# A minibinder interface with a Rhodobacterales dioxygenase-domain protein

The starting design is a helical, 94-residue minibinder against an aromatic-ring-hydroxylating dioxygenase alpha subunit C-terminal domain-containing protein from Rhodobacterales. All structures and outcomes described here are computed predictions, and none has been checked by experiment.

Target sequence: MLVNSDALFPYPIEPGTRIVPEVTMRFPYRWWLNSELRLTADPEVRAAAFDLICISQDEDPPGTLPTNEEMLARMSGFTLDEWLRLMRRDPSPLHGWELANCGARGIRHYHPVCLRIAQEALSGDATP

Starting design: SEEEEDQELQLEAILYQLHKKVASGKYSIKFAKKIGRALLRAAPIPPEKKAEIEAKLEAAKNDEELEQVLAEIIREAGITEEDYEEYRERKRRQ

Predicted complex (target, then binder):
């Protein structure tokens, strides 16, 4: 049992929560334009990272990604070998992603910005 | 609980895989450190030893140094290849 005062971040969106299909993402473009990732990453890494931000909003819970690399490669449209070559780069496609305890969904990657986007979508702030 | 046991095995597997990827030069050092930091915080290691390992983790500058720190975390946490194989088998059944 891995329990201590510094245990993983408890993800605040419950498993099974879904963003309704009619809602579009409120993307924080100023954050993106000024981010280390956008400013310094290789273009292929930057493209993959942006796709993963979008992909995460359809995940369960929204704002998360799996830890399995074969799944990550498939989700992002790469072979595993291609994905691993991107992961060697700095920044990598998972720059800014962390680990969270997602309850029944297990341990997943989360990104603070993707979490904020998902929370805004779930709060009803987003309108068609 | 069963959920907590699954999460513990998953975290051990994540650490084991992270070590393998770093050892083979397959990961960004910055990303590997971020994940390693979270795993160290969750590991069943005495606080005094965690502080020592954390300092080494932050100081690591290359794949070789980082690999050694991750191996130390694995060793101090008591994680074995058998633990990883158990996780893989559980996921095959699901």
């Amino acid at each position: 049992m891995l329990v201590n005062s510094d245990a993983l971040f408890p993800y605040p969106i419950e498993p099974g929560t879904r963003i309704v299909p009619e809602v579009t993402m409120r993307f924080p473009y100023r954050w993106w334009l000024n981010s280390e990732l956008r400013l310094t990453a290789d273009p292929e890494v930057r493209a993959a990272a942006f796709d993963l931000i979008c992909i995460s909003q359809d995940e369960d819970p929204p704002g998360t990604l799996p830890t399995n690399e074969e799944m990550l490669a498939r989700m992002s449209g790469f072979t595993l070998d291609e994905w691993l070559r991107l992961m060697r780069r700095d920044p990598s496609p998972l720059h800014g992603w962390e680990l969270a305890n997602c309850g029944a969904r297990g341990i997943r990657h989360y990104h603070p910005v993707c979490l904020r986007i998902a929370q805004e979508a779930l709060s009803g702030d987003a309108t068609p | 609980s069963e959920e907590e046991e699954d999460q513990e095995l998953q975290l051990e597997a994540i650490l084991y895989q992270l070590h393998k990827k770093v050892a083979s030069g397959k990961y960004s050092i910055k990303f590997a450190k971020k994940i390693g930091r979270a795993l160290l915080r969750a590991a069943p290691i005495p606080p005094e030893k965690k502080a020592e390992i954390e300092a080494k983790l932050e100081a690591a500058k290359n794949d070789e140094e980082l690999e050694q720190v991750l191996a130390e975390i694995i060793r101090e946490a008591g994680i074995t290849e058998e633990d990883y194989e158990e996780y893989r088998e559980r996921k095959r059944r699901q």

On binder helix 1, E3, Q7, Q10 and I14 meet a target surface formed by T67 and the stretch from N101 to I107, while binder E8 and L11 face the target's N-terminal segment. The following binder loop places Y27 and S28 against target M87. On binder helix 2, K30 pairs with target E36 and D90, and binder F31, I35 and L39 cover a largely hydrophobic patch of target M87, L94, L99 and H109.

Each mutant is built on the running best and compared with it. Residues belong to the binder unless identified as the target's.

## Around the target's N-terminal segment and I107

E3→D/Q10→N shortens two helix 1 side chains. E3 touches target G103 and A104, and Q10 hydrogen-bonds to target T67 and the target's I107 backbone. The pair probably impairs binding severely. D3 has no stable partner, and N10 only grazes target G106 and I107. Both side chains seem too short to make the original bonds, though their separate costs are unknown.

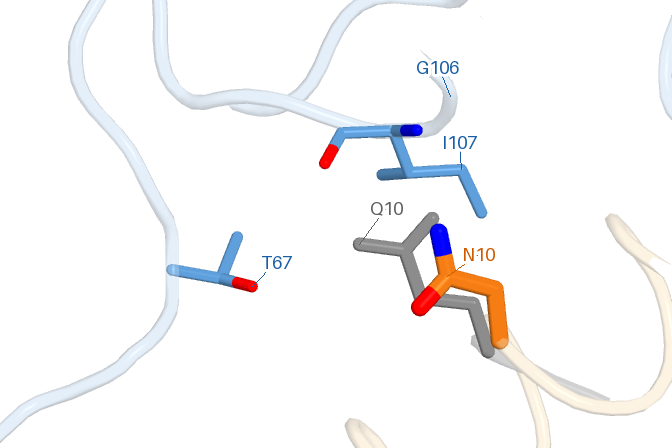
Q10→N beside target T67, G106 and I107, with the old side chain gray, the new one orange and target residues blue. Only one of the repeated predictions is pictured each time, with dashes for its possible hydrogen bonds; some don't hold up in repeat predictions, and the text doesn't count them.

A42→Y enlarges a helix 2 residue that lightly brushes target L2, V3 and N4. The variant is predicted to bind far worse and is dropped. It cannot be placed reliably on the target, so its contacts are unknown. A plausible reason is that the target's N-terminal segment leaves no room for a ring here.

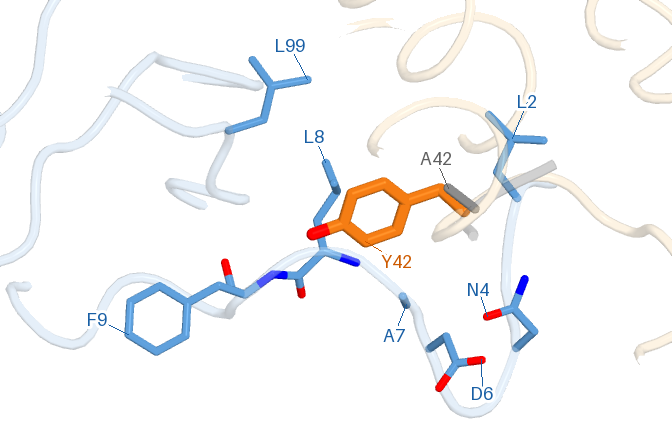
A42→Y overlaid on the earlier pose, with target residues including L2, N4, L8 and L99.

E4→K reverses the charge of a helix 1 residue with no lasting target contact. Introducing it is expected to raise binding, and this mutant becomes the running best. K4 forms a salt bridge with target D6 and a hydrogen bond to target N4, while Q7 gains a bond to target S5. The benefit likely comes from offering a positive partner to an aspartate that glutamate would repel.

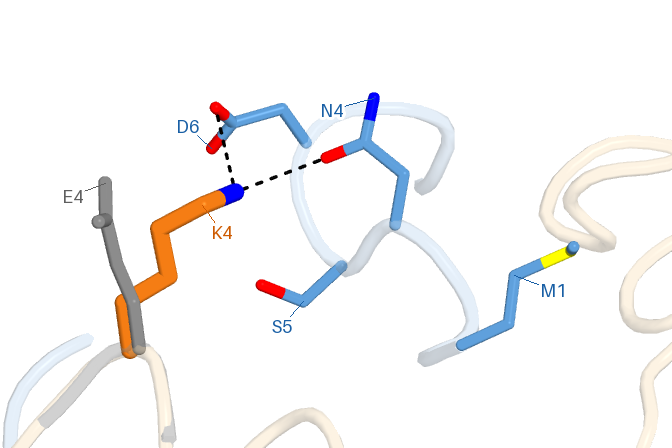
E4→K with target M1, N4, S5 and D6.

## Helix 2 near target D90 and H109

K30→S replaces a lysine that forms a salt bridge with target E36 and rests against target D90. The variant's predicted binding underperforms the running best. S30 hydrogen-bonds to target D90, but the bridge to target E36 is gone, as is the bond from S28 to target D90. This acidic patch appears to prefer a long, positive side chain.

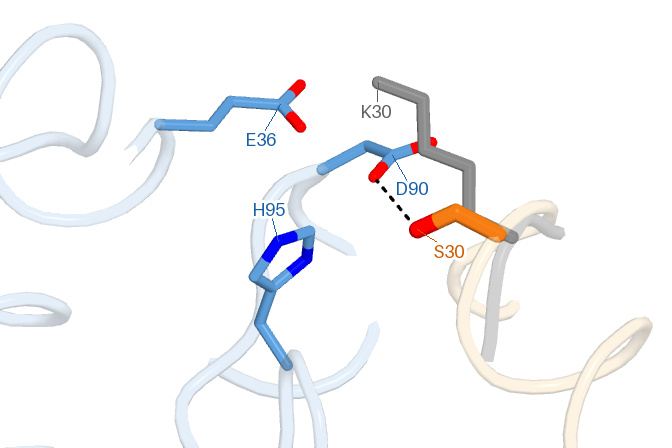
K30→S with target E36, D90 and H95.

F31→W enlarges the ring that sits against target M87, L94 and H109. The variant's affinity is estimated to be lower than that of the running best. Tryptophan keeps the first two contacts but loses target H109, which suggests that the broader indole fits this site less well.

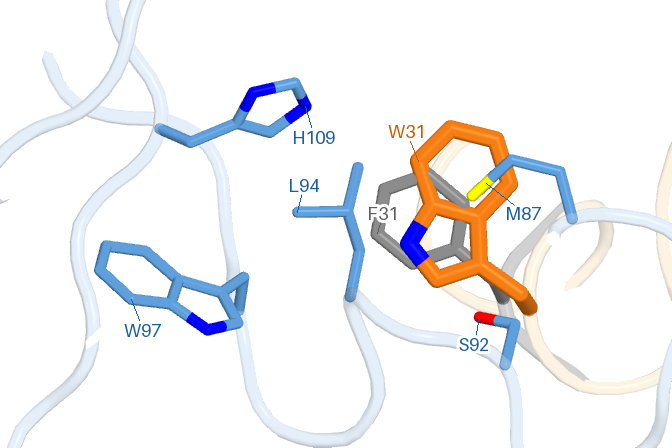
F31→W with target M87, S92, L94, W97 and H109.

## The contact face of helix 1

E8→Y changes a glutamate lying along target L2, V3 and N4. The substitution probably impairs binding. Y8 touches only target V3, and K4 loses its hydrogen bond to target N4. A bulky ring may follow this segment less closely than a slimmer acidic side chain does.

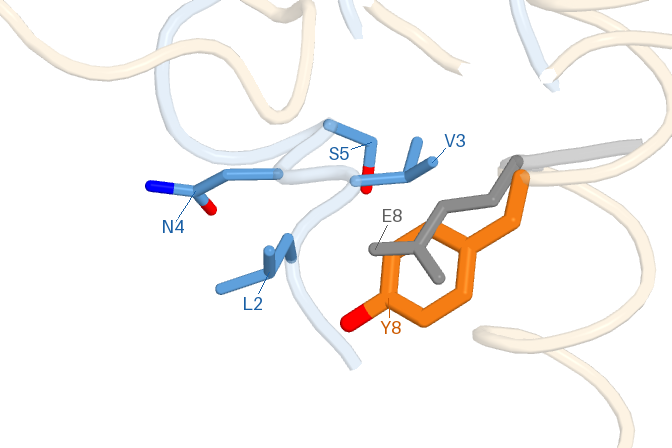
E8→Y with target L2, V3, N4 and S5.

Q7→E/A42→L alters two hydrogen-bonding positions. Q7 bonds to target S5, N101 and the target's G103 backbone, and A42 now shares a backbone bond with target N4. The variant is computed to bind much worse and is set aside. No dependable bound arrangement emerges. Glutamate lacks the amide's hydrogen-bond donor and leucine adds bulk, so either or both could be responsible.

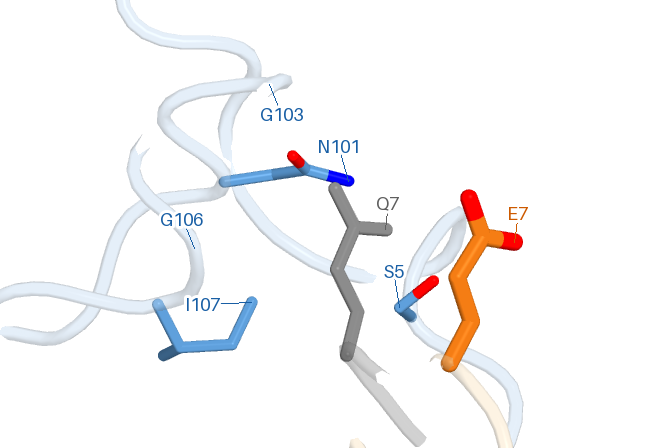
Q7→E overlaid on the earlier pose, with target S5, N101, G103, G106 and I107.

Q10→E puts an acid in place of the amide that bonds to target T67 and the target's I107 backbone. Introducing it is predicted to lower binding. E10 retains its contacts with target I107 but loses the bond to target T67. Since the shorter asparagine also lost that bond, the site seems to need both glutamine's reach and its neutral amide.

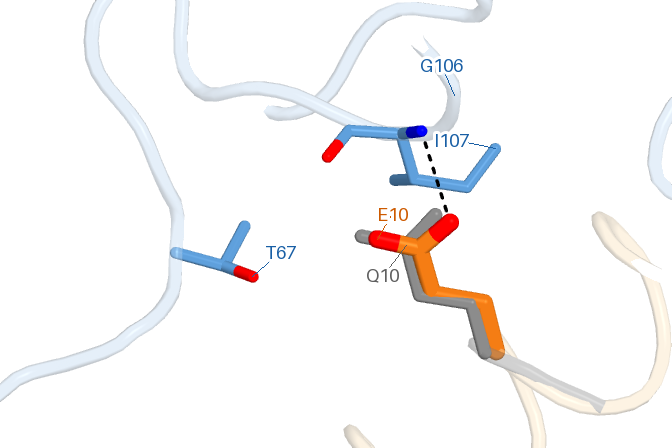
Q10→E with target T67, G106 and I107.

Q10→E/K30→F combines the same substitution with replacement of the lysine that meets target E36 and D90. In the model, its binding falls far short of the running best. E10 again misses target T67, while F30 makes no salt bridge and only skims target D90. The drop exceeds that for Q10→E alone, consistent with a nonpolar ring being poorly suited to the acidic patch.

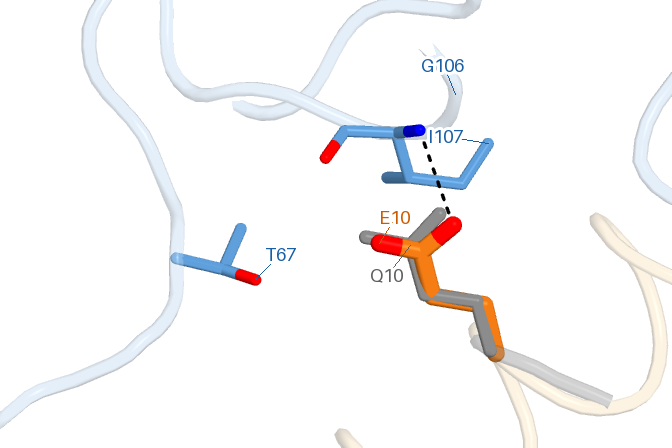
Q10→E in the double mutant, with target T67, G106 and I107.

L11→T shrinks a leucine in contact with target V3, S5, L8 and I107. Estimated affinity is close to that of the running best, which keeps its leucine. T11 retains only target V3, while A42 gains contact with target L8. The lost packing may matter little or be offset, but the contacts do not settle which.

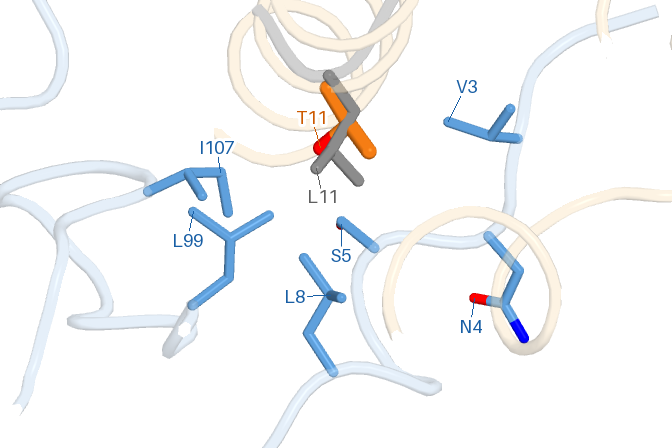
L11→T with target residues including V3, S5, L8 and I107.

## Helix 2 and its flanking loops

P44→I replaces a loop proline that rests on target M1, L2 and V3. The substitution probably weakens binding greatly. I44 makes no persistent contact, and K4 and E8 both lose interactions with target N4. Proline's constrained backbone may hold the loop against the target's N-terminus in a way that hydrophobicity alone cannot.

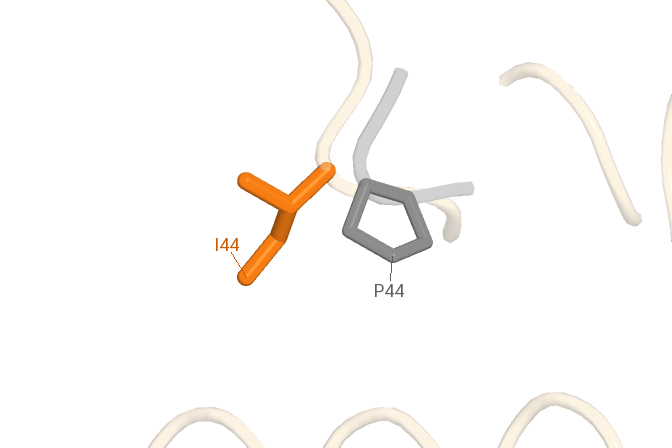
P44→I with the old binder overlaid on the new pose and no target residue near enough to draw.

Y27→F/I35→V removes a hydroxyl and trims a hydrophobic side chain. Y27 hydrogen-bonds to target E69 and touches target M87, while I35 lies on target E98 and L99. The variant is predicted to bind far worse and is discarded. Its position on the target is uncertain. Loss of the hydroxyl's bond, looser packing or both could explain the result.

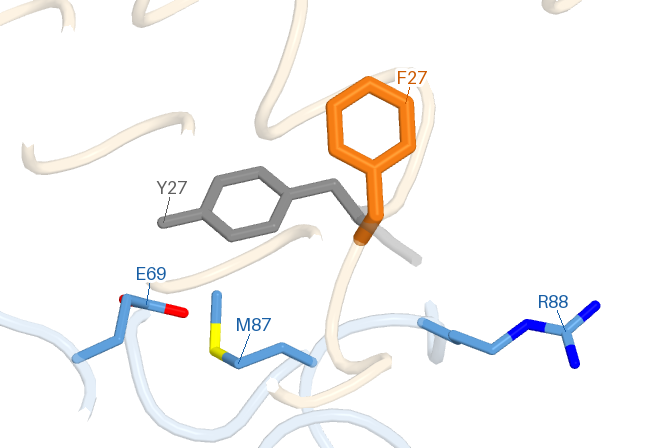
Y27→F overlaid on the earlier pose, with target E69, M87 and R88.

F31→L/L39→V reduces two helix 2 side chains, the first on target M87, L94 and H109 and the second on target L99. Introducing the pair is expected to lower binding sharply. The binder shifts, leaving L31 against target E69 and V39 in marginal contact with target V3. The smaller residues probably fail to fill the hydrophobic patch, although neither is tested alone.

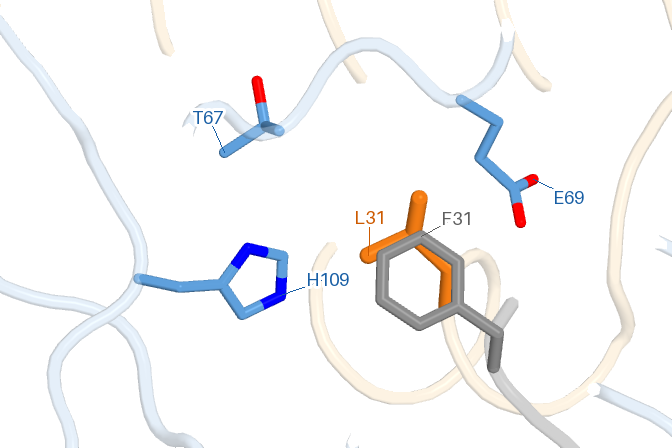
F31→L with the old binder overlaid on the new pose, beside target T67, E69 and H109.

## Positions 7 and 31

Q7→F puts a ring in place of the amide that bonds to target S5, N101 and G103 and leans on target I107. The variant's modelled binding underperforms the running best by a wide margin. No reliable complex is obtained. Phenylalanine cannot make those hydrogen bonds and may be too large for the site.

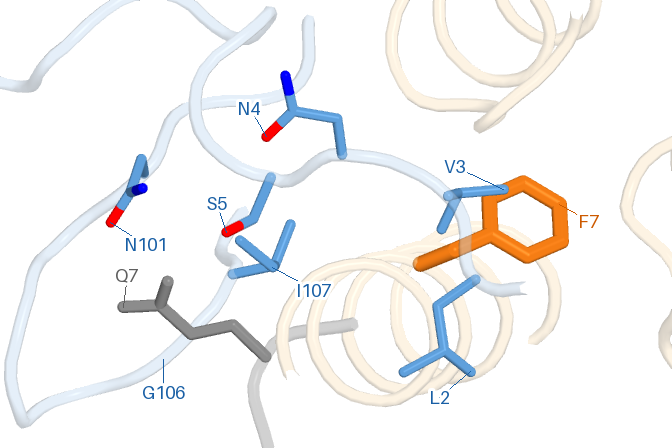
Q7→F overlaid on the earlier pose, with target residues including S5, N101, G106 and I107.

Q7→N/F31→Y shortens that same amide and adds a hydroxyl to the ring on target M87, L94 and H109. The variant's affinity is estimated to be higher than that of the running best, so both substitutions are carried forward with E4→K. N7 gives up target S5 and N101, keeps the bond to the target's G103 backbone and sits against target G106 and I107. Y31 preserves contact with target M87 and L94 and hydrogen-bonds to target H109. Elsewhere, K21 gains a salt bridge with target E69. The tyrosine's new bond is a plausible contributor, but the gain cannot be assigned to either substitution.

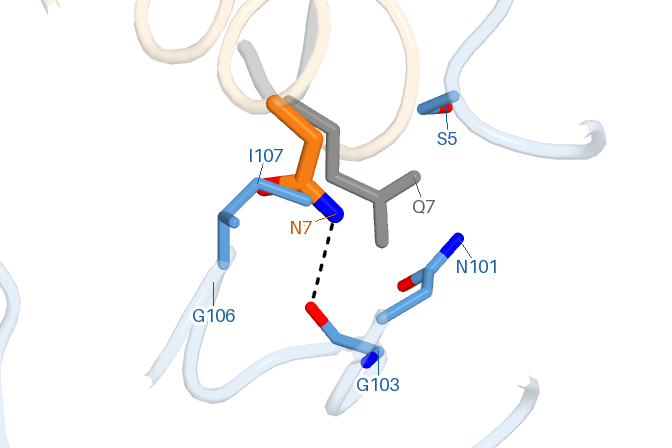
Q7→N with target S5, N101, G103, G106 and I107.

## Near target R88 and the N-terminal segment

G25→E adds a side chain at a loop position with no regular target partner. It probably impairs binding. E25 makes a backbone hydrogen bond to target R88, so the contacts do not explain the decline. The loop may depend on glycine's conformational freedom.

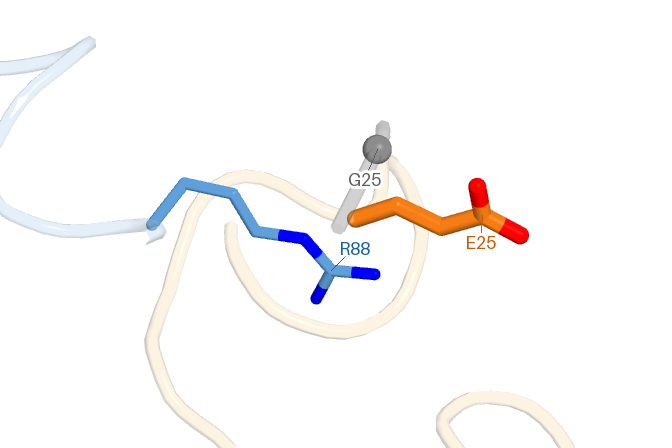
G25→E with target R88.

A42→K/A43→L enlarges adjacent alanines, the first sharing a backbone bond with target N4 and the second just reaching target V3. The variant is predicted to bind much worse and is dropped. K42 contacts target D6 and A7, but the binder moves and E3 loses target G103 and A104. Every mutant with a larger residue at position 42 fares badly, which suggests crowding, although L43 may also contribute here.

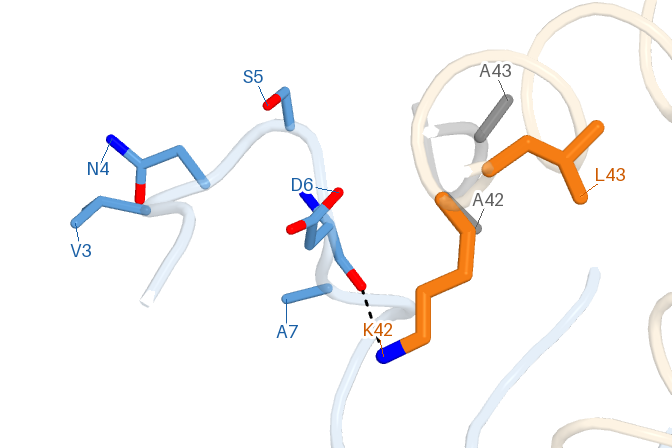
A42→K/A43→L with target V3, N4, S5, D6 and A7.

E8→D shortens a glutamate that now lies along target V3, N4 and S5 and bonds to the target's S5 backbone. Introducing it is expected to leave binding about the same, and E8 is retained. D8 keeps that bond, adds another to target S5 and touches target L2 and V3, while K4 loses its salt bridge with target D6. These gains and losses may cancel.

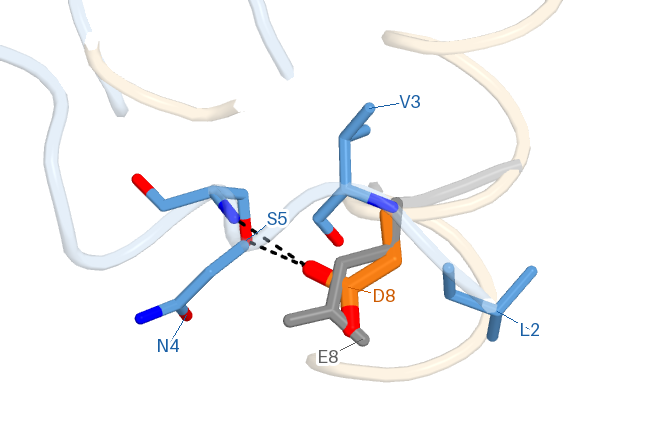
E8→D with target L2, V3, N4 and S5.

E5→D/R90→K makes conservative changes in binder helices 1 and 5, at positions with no sustained target contact. The variant's predicted binding underperforms the running best. Neither new residue engages the target, yet E3 and K4 lose hydrogen bonds to target A104 and N4, respectively. The contacts offer no direct cause, though aspartate's low helix propensity could unsettle the start of helix 1.

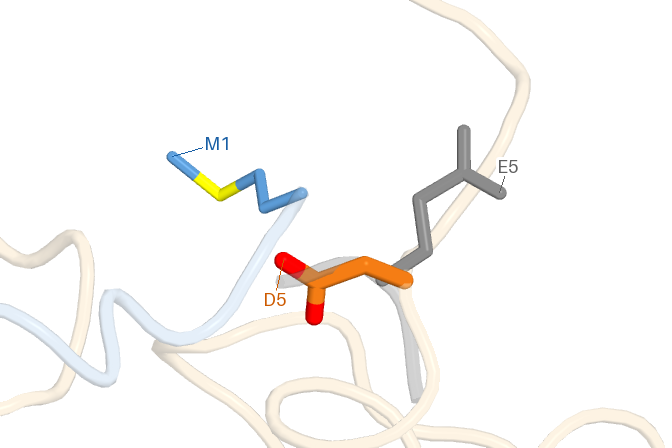
E5→D with target M1.

## What the target favors

The best design overall carries E4→K/Q7→N/F31→Y. It is predicted to bind far better than the starting design, and its interface is modelled with confidence.

Final design: SEEKEDNELQLEAILYQLHKKVASGKYSIKYAKKIGRALLRAAPIPPEKKAEIEAKLEAAKNDEELEQVLAEIIREAGITEEDYEEYRERKRRQ

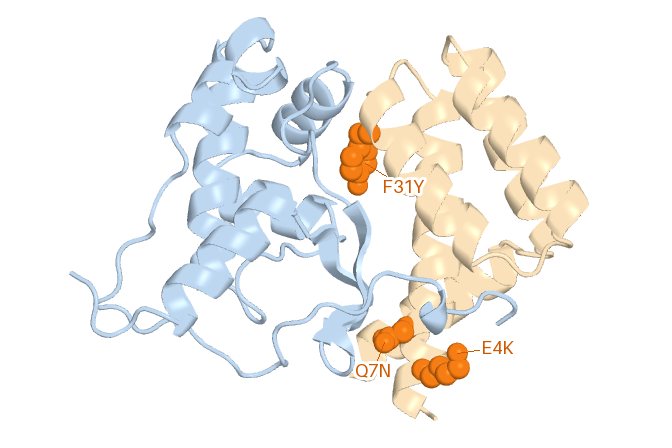
The whole final complex, with the target pale blue, the binder pale orange and the side chains from E4→K/Q7→N/F31→Y as orange spheres.

On helix 1, the predictions favor polar side chains matched in charge and reach: lysine at position 4 for target D6, a neutral amide at 7 for the target's G103 backbone, and glutamine at 10 for target T67 and I107. Position 8 accepts either acidic residue, and position 11 tolerates threonine in place of leucine.

On helix 2, they favor a long, positive residue at 30 for target E36 and D90, and a single aromatic ring at 31 that reaches target H109, with tyrosine in the best design. Glycine at 25, alanine at 42 and proline at 44 are worth preserving, probably for their size or backbone shape. E3, Y27, I35 and L39 also appear to carry the interface, though that evidence comes only from double mutants.

The predictions argue against aromatic rings at 7 and 8, tryptophan at 31, bulk at 42, an acid at 10 and removal of the charge at 30. They also counsel caution with shortened side chains, since even chemically conservative pairs of substitutions can cost a great deal of predicted binding.